# Interface chemistry of a minibinder against the ADP-ribose pyrophosphatase YjhB

A protein surface that mixes charged side chains, aromatic rings and exposed backbone poses a chemical problem: a binder must cover the nonpolar parts while compensating each polar group for the water it displaces. The site studied here, formed mainly by strands and loops of YjhB, a NUDIX-family ADP-ribose pyrophosphatase from Bacillaceae, was of this kind.

Target sequence: MSYFENMRKHVGKEPLLLPGAAVIIHTAENDILLQKRNDGHWGLPGGLMELGESYLETALRETEEETGVKLPEEEMHLFGVFSGKDYYVEAPNGDPYYAVTGLYTCKDPGQPLNDADEETLELRYFPITALPQELRPSHKHFLALFDKHGEQRGLLDK

Starting design, a helical minibinder of 92 residues: GRFTREEKREKYEAAEEAMEAWFDARDNAETPEDQQREEDATQNKVDASEVLGQILEQIQEEEGKPDPQVLSDFMAMTAEEQLAYIKELLNR

In silico complex, binder last:
């Protein structure tokens, strides 16, 4: 049972405040690895933090689970931490939370993709100039910032 | 597996073709049909880059100088830089 699922049993429908991580995996031409989830939306690899994990550990674990790619830790760079009212999320079952996302960048390591779970319908690289329309809005915002600032690190979003 | 000398050249030529198609697709993307073609060409270009990385790894092993940083730096190159780099290695 995930931490999110367990906490939900105790709080009912009250909004939670939950940390997580996501990764912009990019080529030199800024082709971005995205995953299409069961709800039909595209998004960056990533997910919620489990008890005892760092943001980096969450990013590495979620990426391997979702794409089969083992990202080299030394190529992982913290791009920014994103929180606030605009990061409100309803899980598919309607469970509300505010996400606090540690966003990383990593140069594409050139490893074969391997769809590692049932919740991923498709994995593809998209040029940053031609992102899919069904891209999760917060992740579209992350990619817009990455496109504007490059690999600039340590950004905070209000 | 390992590629023969001839197989390396054949795979290089296929990668070059995929990357040239990618340049064309990006330069001409105007319609929804063009966008789908660009997406497919992007995926083929990424696959070609992976194959070029495999050629590099094999050459390094054959020369007795495997260095993970060399592959890491190579994967950070543009498609054009990658093609030029492998072409030079193959012409030695």
């Amino acid at each position: 049972m995930s931490y999110f699922e367990n906490m939900r049993k105790h709080v009912g429908k009250e909004p939670l405040l939950l940390p997580g991580a996501a990764v912009i995996i990019h080529t030199a031409e800024n082709d971005i690895l995205l995953q299409k989830r069961n709800d039909g939306h595209w998004g960056l690899p990533g997910g919620l933090m489990e008890l005892g994990e760092s943001y980096l550990e969450t990013a590495l674990r979620e990426t391997e689970e979702e794409t089969g790619v083992k990202l080299p830790e030394e190529e992982m760079h913290l791009f920014g931490v994103f929180s606030g009212k605009d990061y409100y999320v309803e899980a598919p079952n309607g469970d509300p939370y505010y996400a606090v996302t540690g966003l990383y960048t990593c140069k594409d390591p050139g490893q074969p993709l391997n769809d590692a779970d049932e919740e991923t319908l498709e994995l593809r690289y998209f040029p940053i100039t031609a992102l899919p329309q069904e891209l999760r809005p917060s992740h579209k915002h992350f990619l817009a910032l990455f496109d504007k600032h490059g690999e600039q690190r340590g950004l905070l979003d209000k | 597996g390992r590629f023969t000398r001839e197989e390396k050249r054949e795979k290089y030529e296929a990668a070059e073709e995929a990357m040239e198609a990618w340049f064309d697709a990006r330069d001409n993307a105007e319609t929804p049909e063009d966008q789908q073609r660009e997406e497919d060409a992007t995926q083929n270009k990424v696959d070609a880059s992976e194959v070029l990385g495999q050629i590099l790894e094999q050459i390094q092993e054959e020369e007795g100088k495997p260095d993970p940083q060399v592959l890491s730096d190579f994967m950070a190159m543009t498609a054009e830089e990658q093609l030029a780099y492998i072409k030079e290695l193959l012409n030695r």

Each mutant was made from the best design so far and ranked against it. All structures and binding effects were computed, and experiments would be needed to confirm them.

## 1. E39→V and G53→R

On binder helix 2, E39 lay against target F126 and made a backbone hydrogen bond to target R124, while G53 had no steady contact. With both edits, the modelled interface improved greatly. V39 packed against target F126 and P127, and R53 rested on target G110, hydrogen-bonding to its backbone. Valine probably suited the nonpolar rings better than a carboxylate, and arginine offered reach that glycine lacked, but their contributions were not separated. Both edits were carried forward.

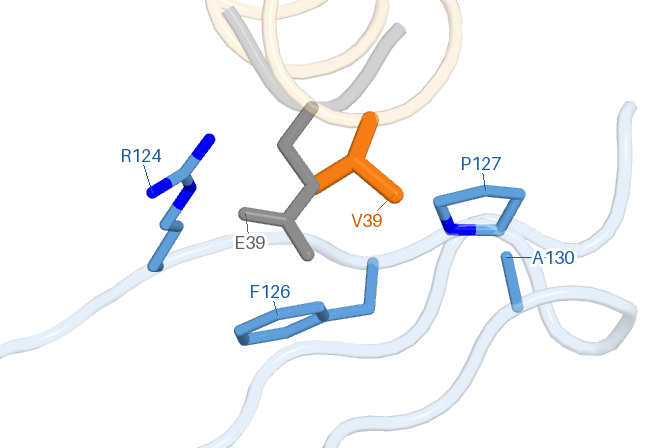
Binder edit E39→V, with the old side chain in gray, the new one in orange, and target R124, F126, P127 and A130 in blue. Dashes in these pictures mark polar contacts in a single prediction; only those that persist from model to model count as bonds in the text.

## 2. V39→D and R53→T

Binder V39 had covered target F126 and P127, and binder R53 had bonded to the backbone of target G110. The modelled interface deteriorated sharply, and no reliable binding pose emerged. Aspartate may have been costly beside nonpolar rings, and threonine may have been too short to reach the target loop.

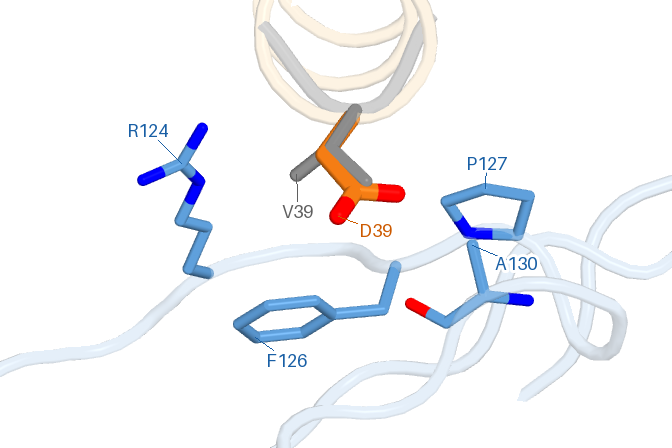
V39→D laid onto the earlier design's pose, with target R124, F126, P127 and A130.

## 3. K45→S

K45, on binder helix 2, formed salt bridges with target E29 and D31. This single edit caused a large deterioration of the modelled interface, and the binder could not be placed with confidence. Short, neutral serine presumably left the neighbouring carboxylates without a countercharge.

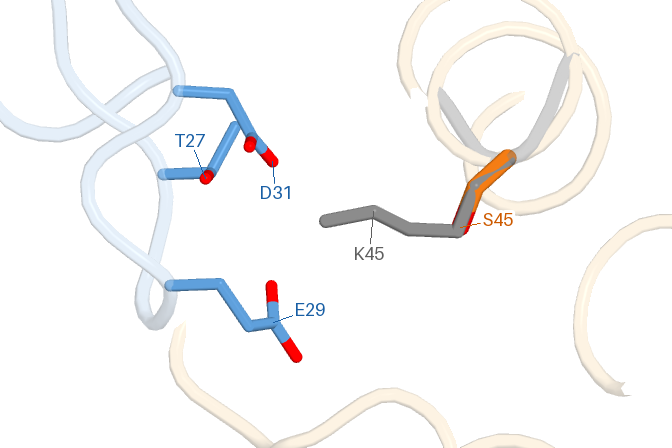
K45→S superimposed on the earlier design's pose, with target T27, E29 and D31.

## 4. W22→Y and V39→M

W22, on binder helix 1, leaned on target E29, and binder V39 on target F126 and P127. In this mutant the modelled interface deteriorated. Y22 still met target E29, whereas M39 kept target F126 but traded P127 for A130. Binder E38 gained a hydrogen bond to target T129, and binder E50 lost its packing against target P112. Flexible methionine may have fitted less snugly than valine, although the smaller ring at position 22 could also have mattered.

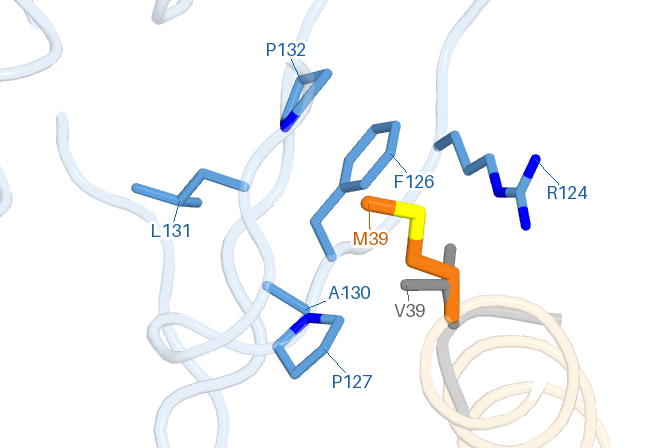
V39→M among target residues including F126, P127 and A130.

## 5. Q43→G and K45→E

Binder Q43 touched target R124 and hydrogen-bonded to the backbone of target Y125, while binder K45 paired with target E29 and D31. The modelled interface deteriorated severely, leaving no dependable pose. Glutamate probably repelled the target's acids, and glycine, which has no side chain to form the hydrogen bond, may also have loosened the helix.

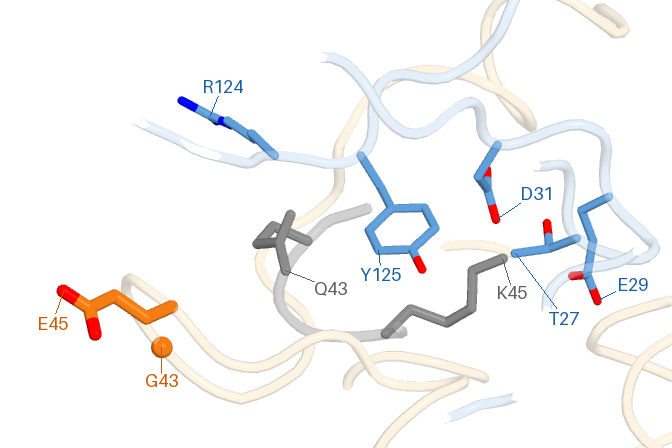
K45→E and Q43→G laid onto the earlier design's pose, with target T27, E29, D31, R124 and Y125.

## 6. T42→W

T42, on binder helix 2, sat against target D31 and P127. With tryptophan there, the modelled interface deteriorated greatly and the binder's placement became uncertain. The indole was probably too bulky for a spot where the helix ran close to the target.

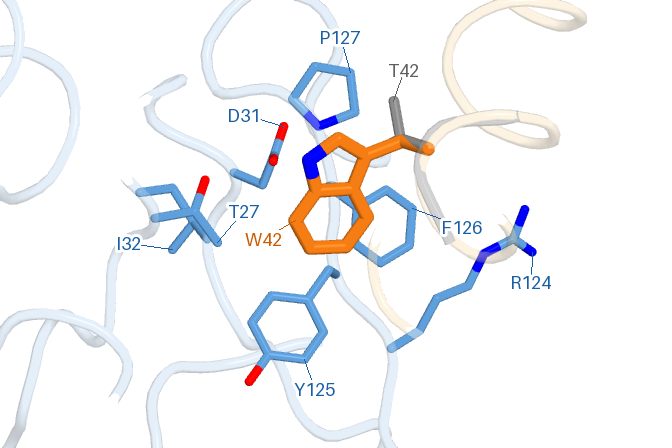
T42→W overlaid on the earlier design's pose, near target D31, Y125, F126 and P127.

## 7. A79→M

A79, on binder helix 4, hydrogen-bonded through its backbone to target E29. The modelled interface was essentially unchanged, and the edit was not kept. M79 made the same bond, suggesting that the longer side chain added little to a main-chain contact.

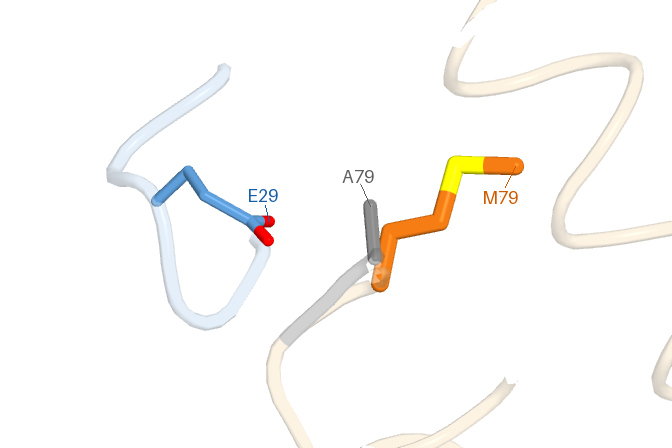
A79→M beside target E29.

## 8. E38→Y

E38, on binder helix 2, rested on target P127. The modelled interface improved with this edit, which was carried forward. Y38 packed against the same proline, while binder V39 ceased to do so. Aromatic faces stack well on proline rings, so tyrosine probably made the better cover.

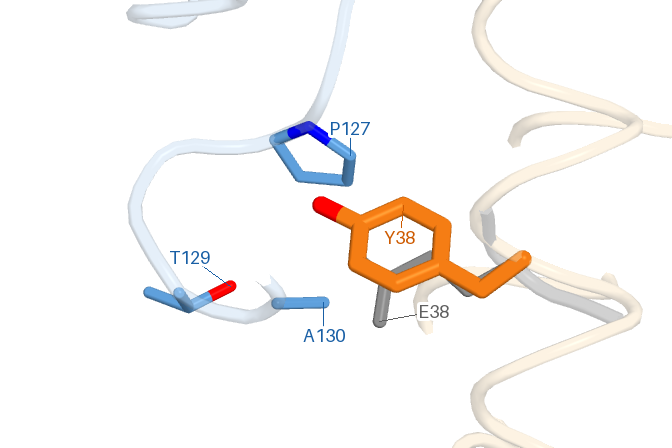
E38→Y with target P127, T129 and A130.

## 9. Q43→W and R53→H

Binder Q43 and R53 hydrogen-bonded to the target backbone at Y125 and G110, respectively. Replacing both made the modelled interface deteriorate markedly. W43 lay against target L113, L123 and R124, H53 only grazed target P109 and G110, and binder S72 gained hydrogen bonds to target E75 and K107. These contacts apparently did not make up for the lost bonds to the backbone, though neither edit was tested alone.

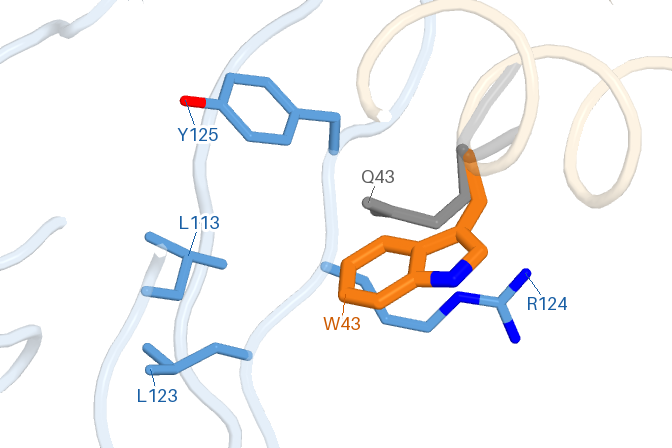
Q43→W with target L113, L123, R124 and Y125.

## 10. V46→Y and A79→R

V46, on binder helix 2, contacted target D31 and Y125, and the backbone of binder A79 bonded to target E29. The modelled interface deteriorated. Y46 nevertheless hydrogen-bonded to target T27, E29 and D31, and R79 added a salt bridge to E29, which binder T78 also met. However, binder W22 and M75 lost their packing on target E29 and P109, respectively, and binder R53 lost its bond to target G110. The larger side chains may have nudged the binder away from its other contacts.

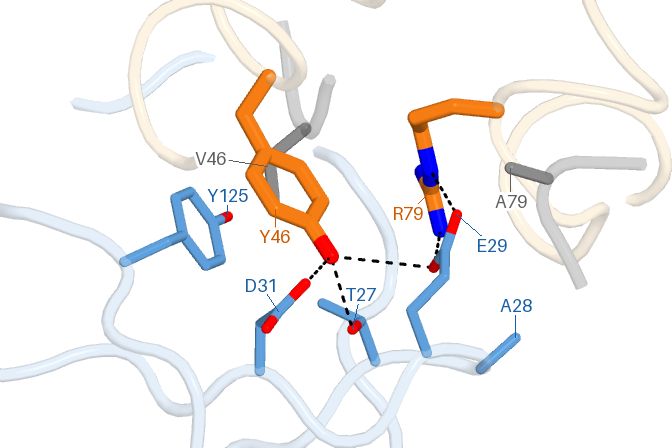
V46→Y and A79→R with target T27, A28, E29, D31 and Y125.

## 11. T42→K and A79→K

Binder T42 was tucked against target D31 and P127, while binder A79 offered its backbone to target E29. A steep deterioration of the modelled interface followed, with no trustworthy pose. Despite the nearby acids, lysine may have been too long for position 42, consistent with the tryptophan result, although an effect at position 79 could not be excluded.

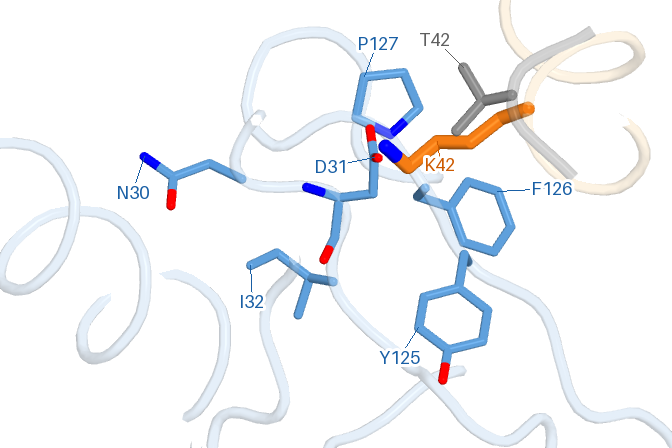
T42→K laid onto the earlier design's pose, near target N30, D31, Y125 and P127.

## 12. K45→L and V46→L

Binder K45 bridged target E29 and D31, and its neighbour V46 touched target D31 and Y125. The modelled interface deteriorated greatly, and no well-defined complex was predicted. Loss of the positive charge could have sufficed, as it seemed to with serine, so the effect of L46 remained unknown.

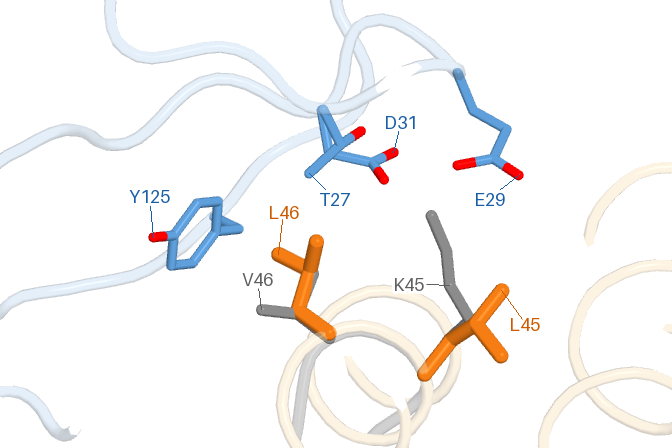
V46→L and K45→L superimposed on the earlier design's pose, with target T27, E29, D31 and Y125.

## 13. A76→E

A76, on binder helix 3, made only glancing contact with target A28 and K107. The modelled interface stayed about the same, and alanine was retained. E76 formed a salt bridge with target K107 but also approached the like charge of target E75, so attraction and repulsion may have cancelled. Binder S72 gained hydrogen bonds to target K107, and the bond from binder R53 moved from target G110 to the backbone of P109.

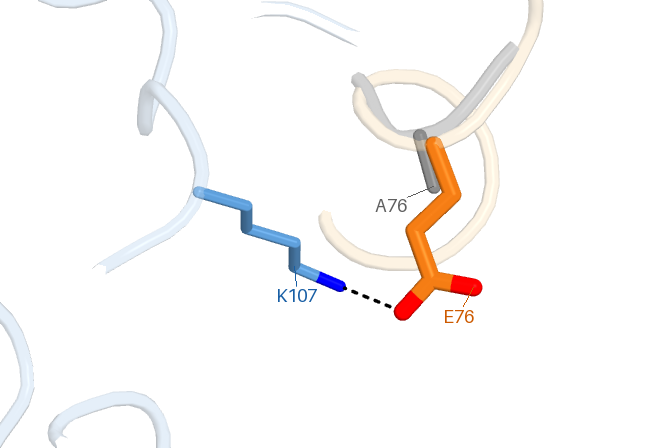
A76→E beside target K107.

## 14. E50→R and T78→Y

E50, on binder helix 2, skimmed target G110, Q111 and P112, and T78, in a binder loop, scarcely reached target A28 and E29. Here the modelled interface improved, and both edits were carried forward. R50 formed a salt bridge with target D108, hydrogen-bonded to target Y125 and the Q111 backbone, and lay against G110 and Y125. Y78 covered target A28 and E29, while binder R53 switched its hydrogen bond to the backbone of target P109. Both larger side chains plausibly helped by closing gaps, but neither could be credited alone.

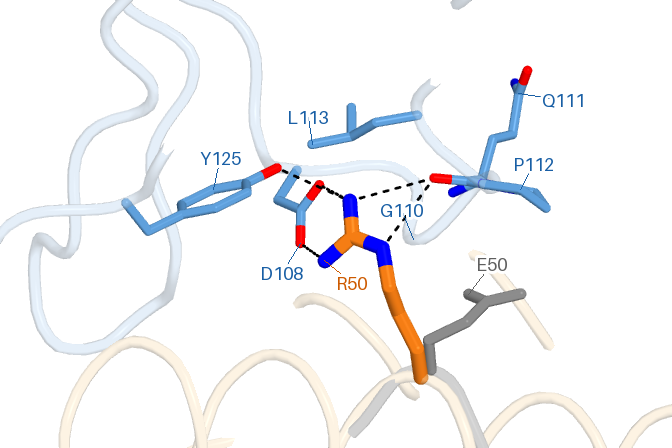
E50→R with target D108, G110, Q111, P112, L113 and Y125.

## 15. Q35→V

Q35, on binder helix 2, brushed target T129 and A130. No appreciable change in the modelled interface resulted, and the edit was dropped. V35 only just reached target A130, so the position was probably too peripheral for this edit to matter.

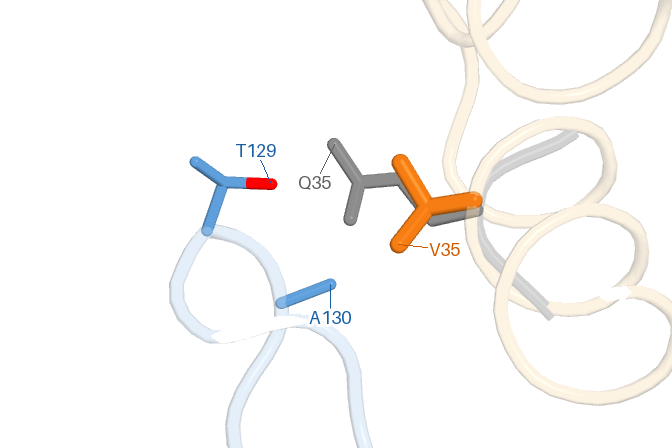
Q35→V with target T129 and A130.

## 16. K45→I and M75→Y

Binder K45 paired with target E29 and D31, and M75, on binder helix 3, lay on target G110. The modelled interface deteriorated sharply, and the prediction did not settle on a pose. Loss of the salt bridges was the likely cause, as in every mutant lacking this lysine, and it obscured any effect of Y75.

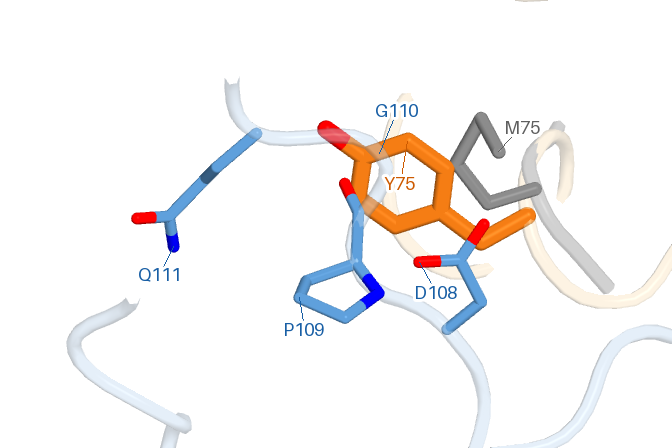
M75→Y overlaid on the earlier design's pose, with target D108, P109, G110 and Q111.

## The best design and the target's preferences

Mutant 14 ranked best overall, carrying E38→Y, E39→V, E50→R, G53→R and T78→Y. Its interface was modelled with confidence and was greatly improved over that of the starting design.

Final sequence: GRFTREEKREKYEAAEEAMEAWFDARDNAETPEDQQRYVDATQNKVDASRVLRQILEQIQEEEGKPDPQVLSDFMAMYAEEQLAYIKELLNR

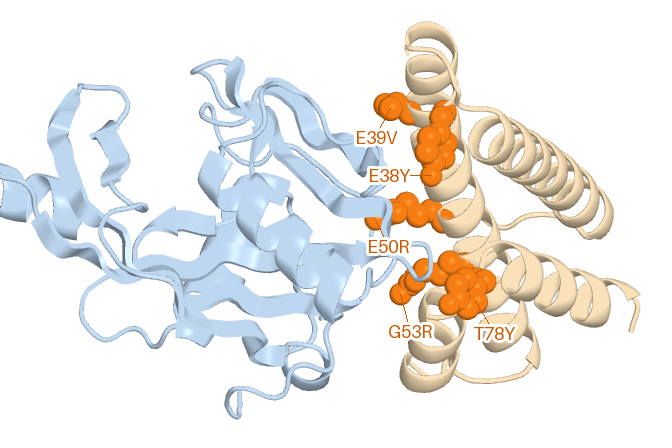
The whole final complex, with the target in pale blue, the binder in pale orange, and side chains that differ from the start as orange spheres.

The predictions favored an interface carried by binder helix 2, with lysine at 45 facing target E29 and D31, flanked by compact threonine at 42 and valine at 46. They also favored tyrosine at 38 and valine at 39 over target P127 and F126. Long polar binder side chains completed the pattern: Q43, R50 and R53 bonded to exposed target backbone, and R50 also paired with target D108. Binder W22, M75, Y78 and the A79 backbone lent support, as did an untested salt bridge from binder D40 to target R124. Among these side-chain preferences, only those at 38, 42 and 45 were isolated by single edits.

The predictions disfavored removing the charge at binder position 45 or adding bulk at 42. Less certainly, they disfavored an acid at 39, larger residues at 46, and replacements at 43 or 53 that gave up hydrogen bonds to the target backbone. New contacts were not sufficient for a predicted gain in binding, particularly when established ones were lost in exchange.